Side-chain changes in a nanobody directed at a Nocardioides DUF2695 protein

A tryptophan at the very end of the chain was the most distinctive residue of the site examined here, on a DUF2695 domain-containing protein from Nocardioides. The binder was a 125-residue nanobody (VHH). Nothing was measured: all structures were computed, and every binding outcome was inferred from them.

Target sequence: MVEPSESECLLCFLRRAVAGDGCAHTWEHVLRFREARVPRAVGLEQRLLGVGARCDCTVLERGFWPARALWQRDLDTDELTEPTPWPGCAGVGATSARPCAHWVRRTRWDVPSGW

Starting nanobody: QVQLVESGGGVVQTGDSLMLSCTVSGHTQIIVEMGWFRQTPRKQREFVAAISDIGGDTIYGNSVKGRFTVSRDNAKNMVYLRMNSLKPEDTAVYFCAVAELKISKGGTSKVKFYWGQGTQVTVSS

Structure prediction before any mutation:
Amino acid sequence: MVEPSESECLLCFLRRAVAGDGCAHTWEHVLRFREARVPRAVGLEQRLLGVGARCDCTVLERGFWPARALWQRDLDTDELTEPTPWPGCAGVGATSARPCAHWVRRTRWDVPSGW
Amino acid sequence: QVQLVESGGGVVQTGDSLMLSCTVSGHTQIIVEMGWFRQTPRKQREFVAAISDIGGDTIYGNSVKGRFTVSRDNAKNMVYLRMNSLKPEDTAVYFCAVAELKISKGGTSKVKFYWGQGTQVTVSS
């Protein structure tokens, strides 16, 4: 069972947790993070619904992506790929439910610079 | 394999309107952004407009802002470009483009860009 670290942000935790333990299409990992790190963040699930998420994995699939500067271009396929290996969490405050600097909201892909 | 087919190009007069369409098919995962670019023989490919999957946010190139409108119909997997107040400077081959997010289970994600073959728009003075 994957547990959040003291300064690890929600998104970096979810990345590890979904990779290790999978997604049951519930808030299981989000709730584990809240209980361990930010028990007073009672609006967390509601806030995640607002970014289009419905479960642990859809936070990553629909809500956020790695900051564009972290993506790597494969010159043979002309694809952008998430960094491998993942650079880890940039860190957040002990009571923060915010993403670290390695994540941005999915509102628009950066078309002028990404294409 | 994702396929894009543009239509609606043609020859029009200065001041006319024209609507381009792009049908997106063959994708297996999420299309996160759809857009339009244009190319003339003398210049690099120029960004025209884009619309995001989430929220429907739009962005426009400075030369077309206020004149062109990008929109989409997710039920039909289509993206549109309505071009108003056309000028001879808008003469170009217009390309539809999409970004497909490929997500591995708990692993790395990829964004693959796909381009249509283009449709010619010619604006006569």

Residues were numbered sequentially along each chain, not by an antibody scheme. All changes were in the binder. Each variant was built on, and compared with, the best design so far, called the incumbent. The first incumbent was the starting nanobody, which could not be placed reliably on the target.

(1) All told, the G106->T variant was predicted to bind about as well as the starting design. The threonine, in CDR3, formed no lasting contact with the target, so its added hydroxyl and methyl groups apparently had little to offer. The change was not kept.

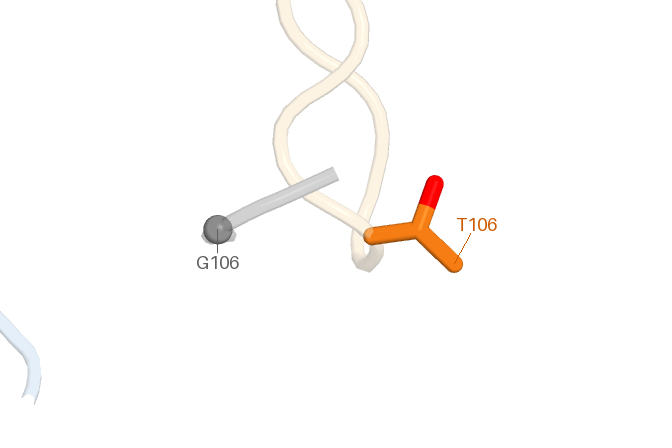
G106->T, with the old binder overlaid on the new pose and no target residue near enough to draw; close-ups show old side chains in gray, new ones in orange and target residues in blue. Dashes in these pictures mark polar contacts in a single prediction; the description keeps to bonds found in a majority of the models.

(2) With S109->R in CDR3, the binder was expected to bind more strongly, and a defined pose emerged. The arginine hydrogen-bonded to the backbone of target L60 and F64 and lay against target L60, P66, W71 and E82, while its main chain paired with that of E82. Arginine can run its long stem along nonpolar groups and donate hydrogen bonds at its tip, a reach that serine lacks and that probably anchored the loop. This variant became the incumbent.

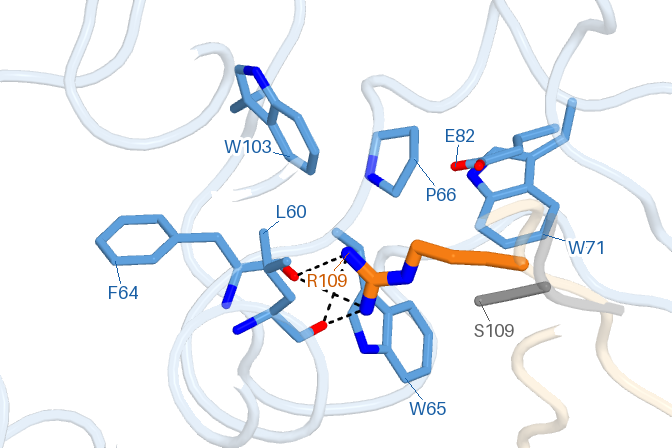
S109->R with target L60, F64, W65, P66, W71 and E82.

(3) For V111->Y, the prediction was poorer binding. The CDR3 valine had rested on target W71 and shared a main-chain hydrogen bond with target L80, as neighboring strands do in a sheet. With tyrosine, no reliable pose was found, suggesting that the large ring fitted badly in the valine's place. Valine was retained.

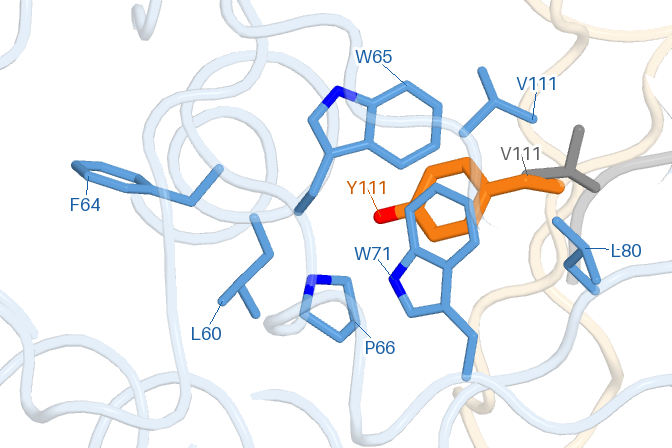
V111->Y with target W65, P66, W71 and L80.

(4) Our calculations indicated that K110->I favored complex formation. In CDR3, lysine had packed against target T81, whereas isoleucine covered E79 as well. Binder L101 and V111 gained contacts with target W65 and W109, respectively, while binder I30 and L101 left target E61 and binder E33 left W109. Isoleucine is branched and favors extended strands, so it may have steadied this segment while improving its packing. The change was carried forward.

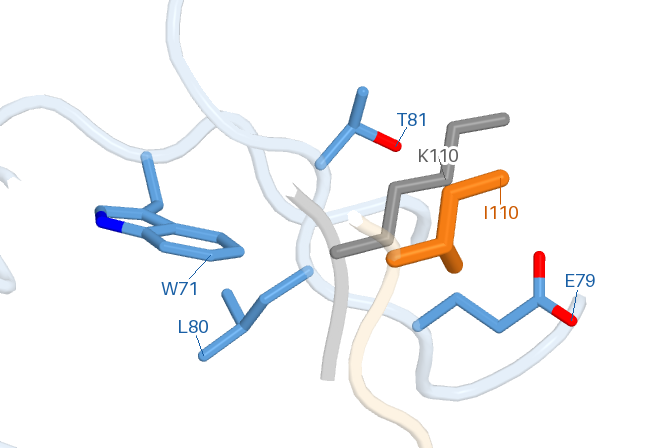
K110->I with target W71, E79, L80 and T81.

(5) Against the target, E33->H made for a worse binder in the model. The CDR1 glutamate had pressed against target D110, bringing like charges together. Histidine removed that pairing but lay on target W109 instead, and binder V111 lost its own contact with W109. Binder I59 gained W109, and binder R109 gained target F64 and P66. Relieving the charge was evidently insufficient, perhaps because the ring disturbed the packing around W109. The incumbent stood.

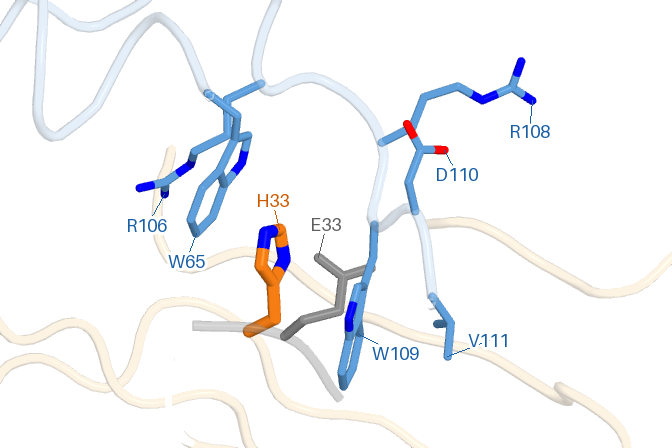
E33->H with target W65, R106, W109 and D110.

(6) Our reading of T108->Y was a probable large loss of affinity. The CDR3 threonine had touched target E82, and tyrosine touched both T81 and E82. Elsewhere, binder E33 gained target W109 and binder R109 gained target P66. These added contacts did not explain the outcome, but they showed that a broader interface need not be a better one. The change was discarded.

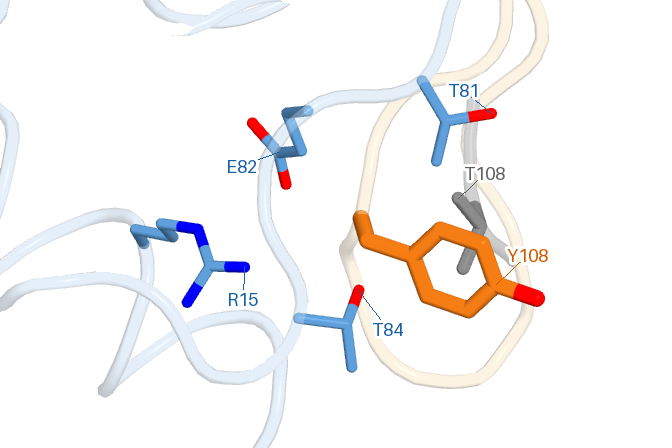
T108->Y with target R15, T81, E82 and T84.

(7) Overall, the variant combining E33->L and I103->R was predicted to bind more strongly. Leucine kept the contact with target D110, shed the opposing negative charge and reached target W115, a good partner for a nonpolar side chain. Neither isoleucine nor arginine at CDR3 position 103 held a steady contact. Binder T108 also gained a hydrogen bond to target T84. The leucine offered the more visible explanation, but neither change was tested alone. Both entered the incumbent.

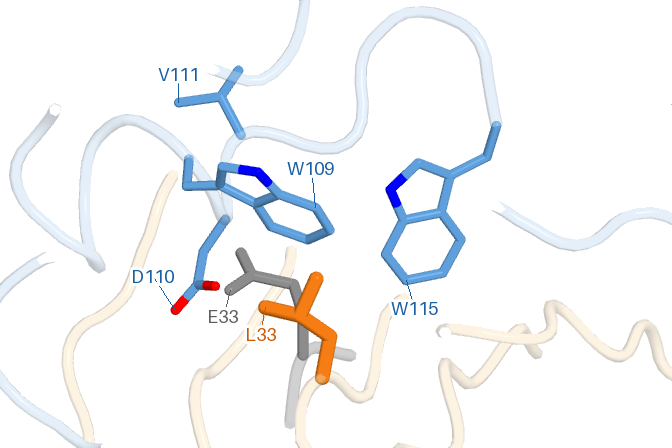
E33->L, from the variant also carrying I103->R, with target W109, D110, V111 and W115.

(8) When edited by L33->R and V111->P, the binder was expected to bind far less strongly, and it no longer had a dependable pose. Leucine had packed on target D110 and W115, and valine on target W65, W71 and W109. Proline has no amide hydrogen and restricts the backbone, so it may have broken the pairing with target L80, while arginine may have been too long or polar for the leucine's place. Their effects could not be separated, and neither was kept.

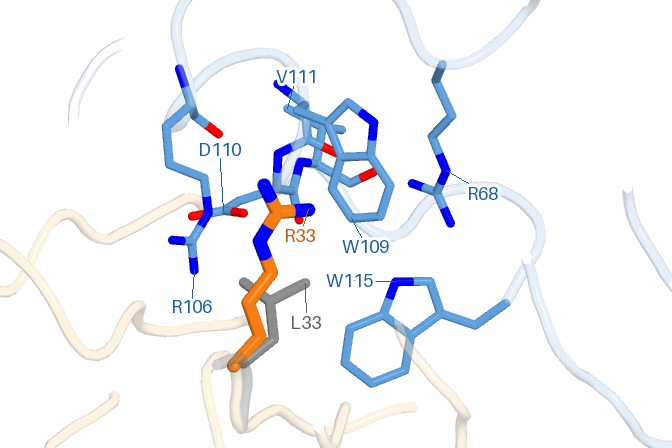
L33->R, with the variant overlaid on the earlier pose, near target R106, W109, D110 and W115.

(9) The net result of L101->F with I110->N was poorer predicted binding. Phenylalanine met target W65, as leucine had. Asparagine traded the isoleucine's packing on target E79 and T81 for a hydrogen bond to T81. Binder T108, K112 and F113 lost their hydrogen bonds to target T84, T77 and D78, respectively. This suggested a loosened CDR3 strand, consistent with asparagine's low strand preference, although phenylalanine could have contributed. The incumbent was unchanged.

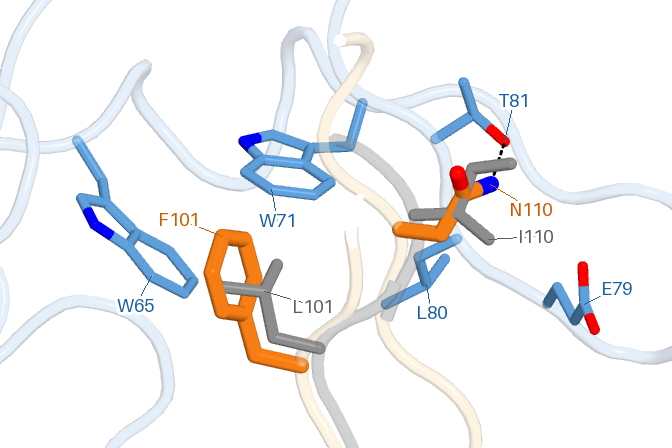
L101->F and I110->N with target W65, W71, E79, L80 and T81.

(10) The calculations indicated that V111->Y, now made in the incumbent from variant 7, strongly disfavored complex formation. Valine had nestled among target W65, W71 and W109 while pairing with the L80 backbone, and tyrosine again left the pose unresolved. The changes adopted since variant 3 evidently did not compensate for its bulk, and valine stayed.

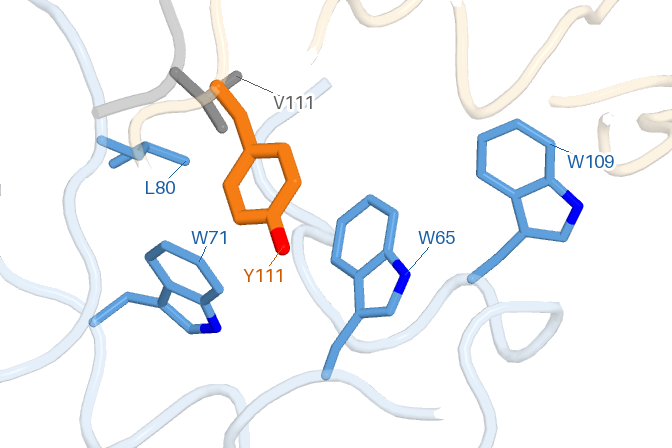
V111->Y with target W65, W71, L80 and W109.

(11) R103->D yielded a worse modelled binder. Neither side chain contacted the target consistently, yet binder K102 lost its salt bridge with target E79, and binder T108 its hydrogen bond to target T84. A negative charge may have been unwelcome on a loop facing acidic residues such as target E61 and E79, even without direct contact. Arginine was retained.

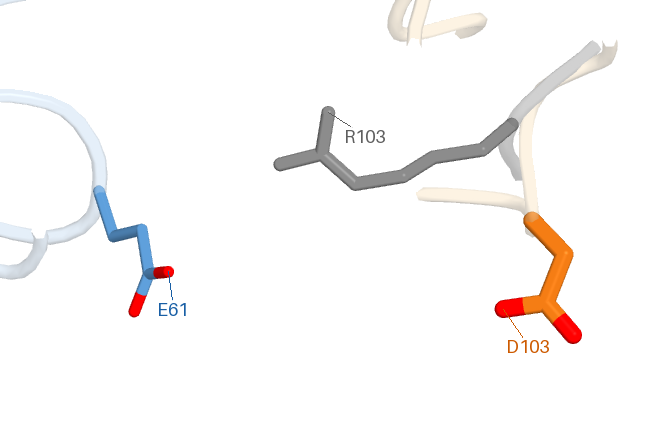
R103->D with target E61.

(12) V32->I with S52->T probably made no real difference to computed affinity. In CDR1, valine had packed on target R106 and accepted a hydrogen bond through its backbone, whereas isoleucine lay on target W65. In CDR2, the serine's hydrogen bond to target D110 gave way to simple packing by threonine. The bond from binder T108 to target T84 also disappeared. These modest enlargements were either tolerated or offset each other, and they were not adopted.

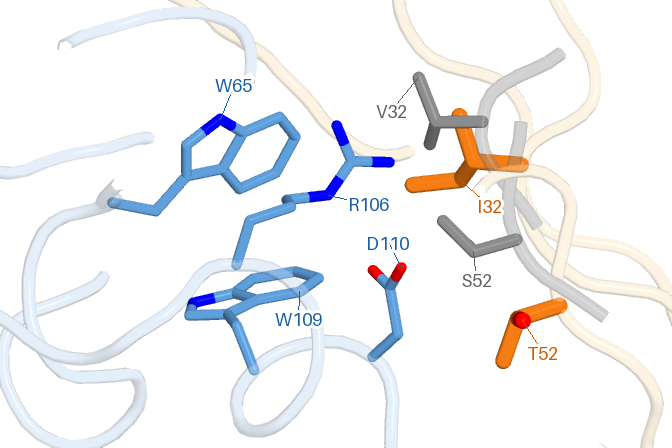
V32->I and S52->T with target W65, R106, W109 and D110.

(13) On balance, the G107->K variant was predicted to bind more weakly. Both residues only grazed target E82, so the new positive charge found no salt bridge, and binder T108 lost its bond to target T84. That bond had vanished without evident cost in variant 12, making it an incomplete explanation. The CDR3 turn may have needed glycine's backbone freedom, and glycine remained.

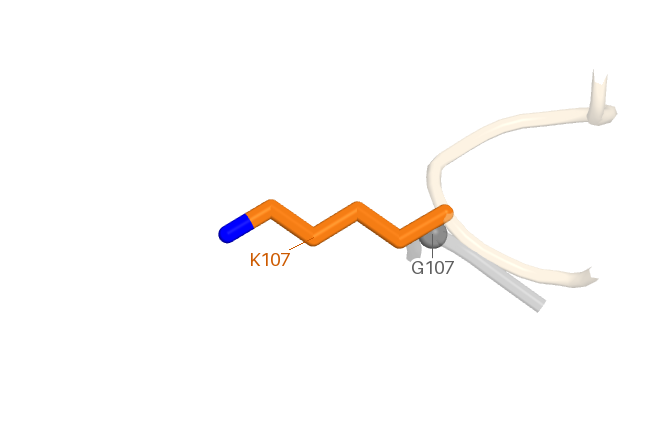
G107->K, with no target residue near enough to draw.

(14) With D57->Y in CDR2, the binder was expected to bind more strongly. Both side chains packed against target T107, so the contacts alone did not explain the gain. Tyrosine may have covered the threonine more fully, or avoided the cost of partly burying an unpaired carboxylate. This variant became the incumbent.

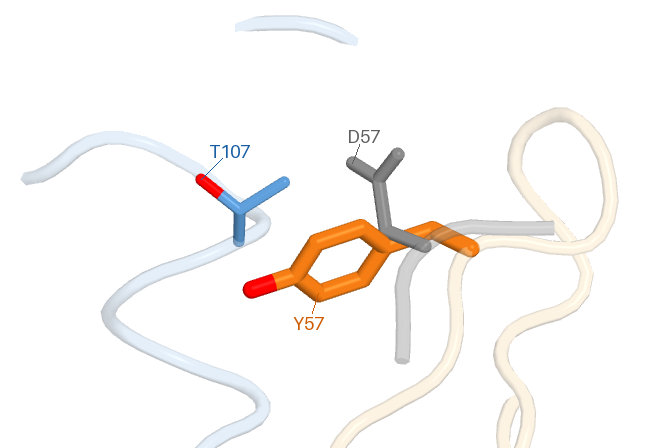
D57->Y with target T107.

(15) For K102->R with V111->Y, the prediction was much poorer binding. Arginine preserved the salt bridge with target E79. Tyrosine kept target W65, W71 and the L80 backbone bond but lost W109. The pose shifted, drawing binder L33, S52 and I59 away from target D110 and placing binder R109 near the like-charged target R15. A new salt bridge between binder R103 and target E61 did not compensate. Earlier variants made tyrosine the likelier cause, and neither change was kept.

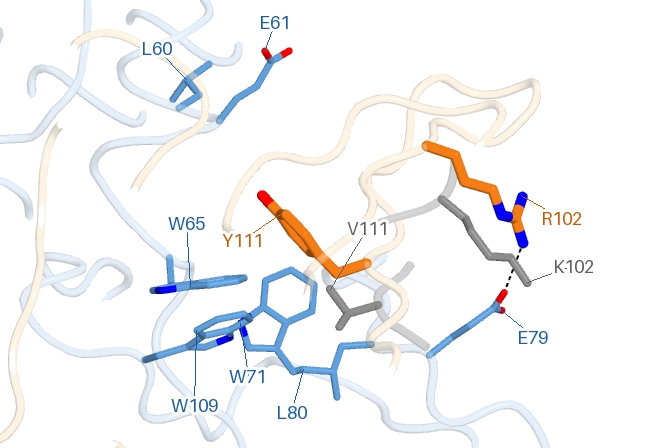
K102->R and V111->Y with target E61, W65, W71, E79, L80 and W109.

(16) Our calculations indicated that V111->Y alone strongly disfavored complex formation in this incumbent too. Tyrosine again retained target W65, W71 and L80 but missed W109, and binder R103 again paired with target E61. Binder V32 lost its backbone hydrogen bond to target R106. Tyrosine was thus sufficient for a large predicted loss without K102->R, probably because it could not sit among the tryptophans as compactly as valine. It was rejected.

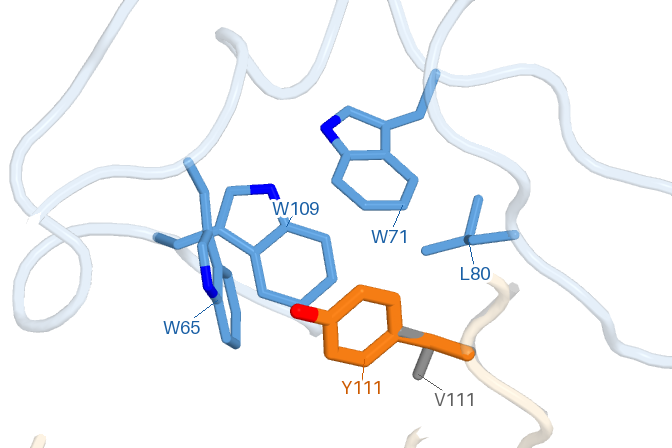
V111->Y with target W65, W71, L80 and W109.

The best design was variant 14, carrying E33->L, D57->Y, I103->R, S109->R and K110->I. It was predicted to bind far better than the starting nanobody, with a confidently modelled interface.

Final nanobody: QVQLVESGGGVVQTGDSLMLSCTVSGHTQIIVLMGWFRQTPRKQREFVAAISDIGGYTIYGNSVKGRFTVSRDNAKNMVYLRMNSLKPEDTAVYFCAVAELKRSKGGTRIVKFYWGQGTQVTVSS

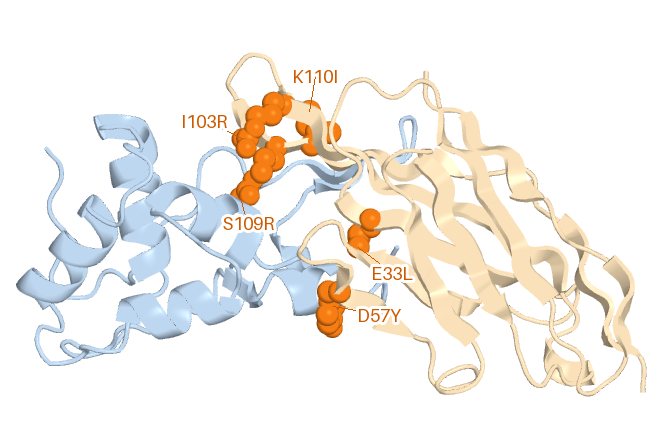
The whole final complex, with the target in pale blue, the binder in pale orange and side chains differing from the start as orange spheres.

The predictions favored a CDR3 running as a strand alongside target residues 78 to 82, joined through the backbones of binder R109, V111 and F113. Position 109 called for arginine, which reached the target L60 backbone, lay on W65 and W71, and formed a salt bridge with E82. Position 110 suited a branched nonpolar residue over target E79 and T81, and position 111 a compact valine among target W65, W71 and W109. Binder K102 complemented target E79, and arginine was preferred to aspartate at 103.

Outside CDR3, the models favored an uncharged aliphatic residue at 33, against target D110 and W115, and tyrosine at 57, against target T107. Binder D53 paired with target R106, and framework F37 and F47 covered target P112, although these positions were never varied. The predictions argued against tyrosine at 108 or 111, histidine at 33, lysine in place of G107 and negative charge at 103. Proline at 111 and asparagine at 110 also looked unfavorable for the strand, though each was tried only alongside another change.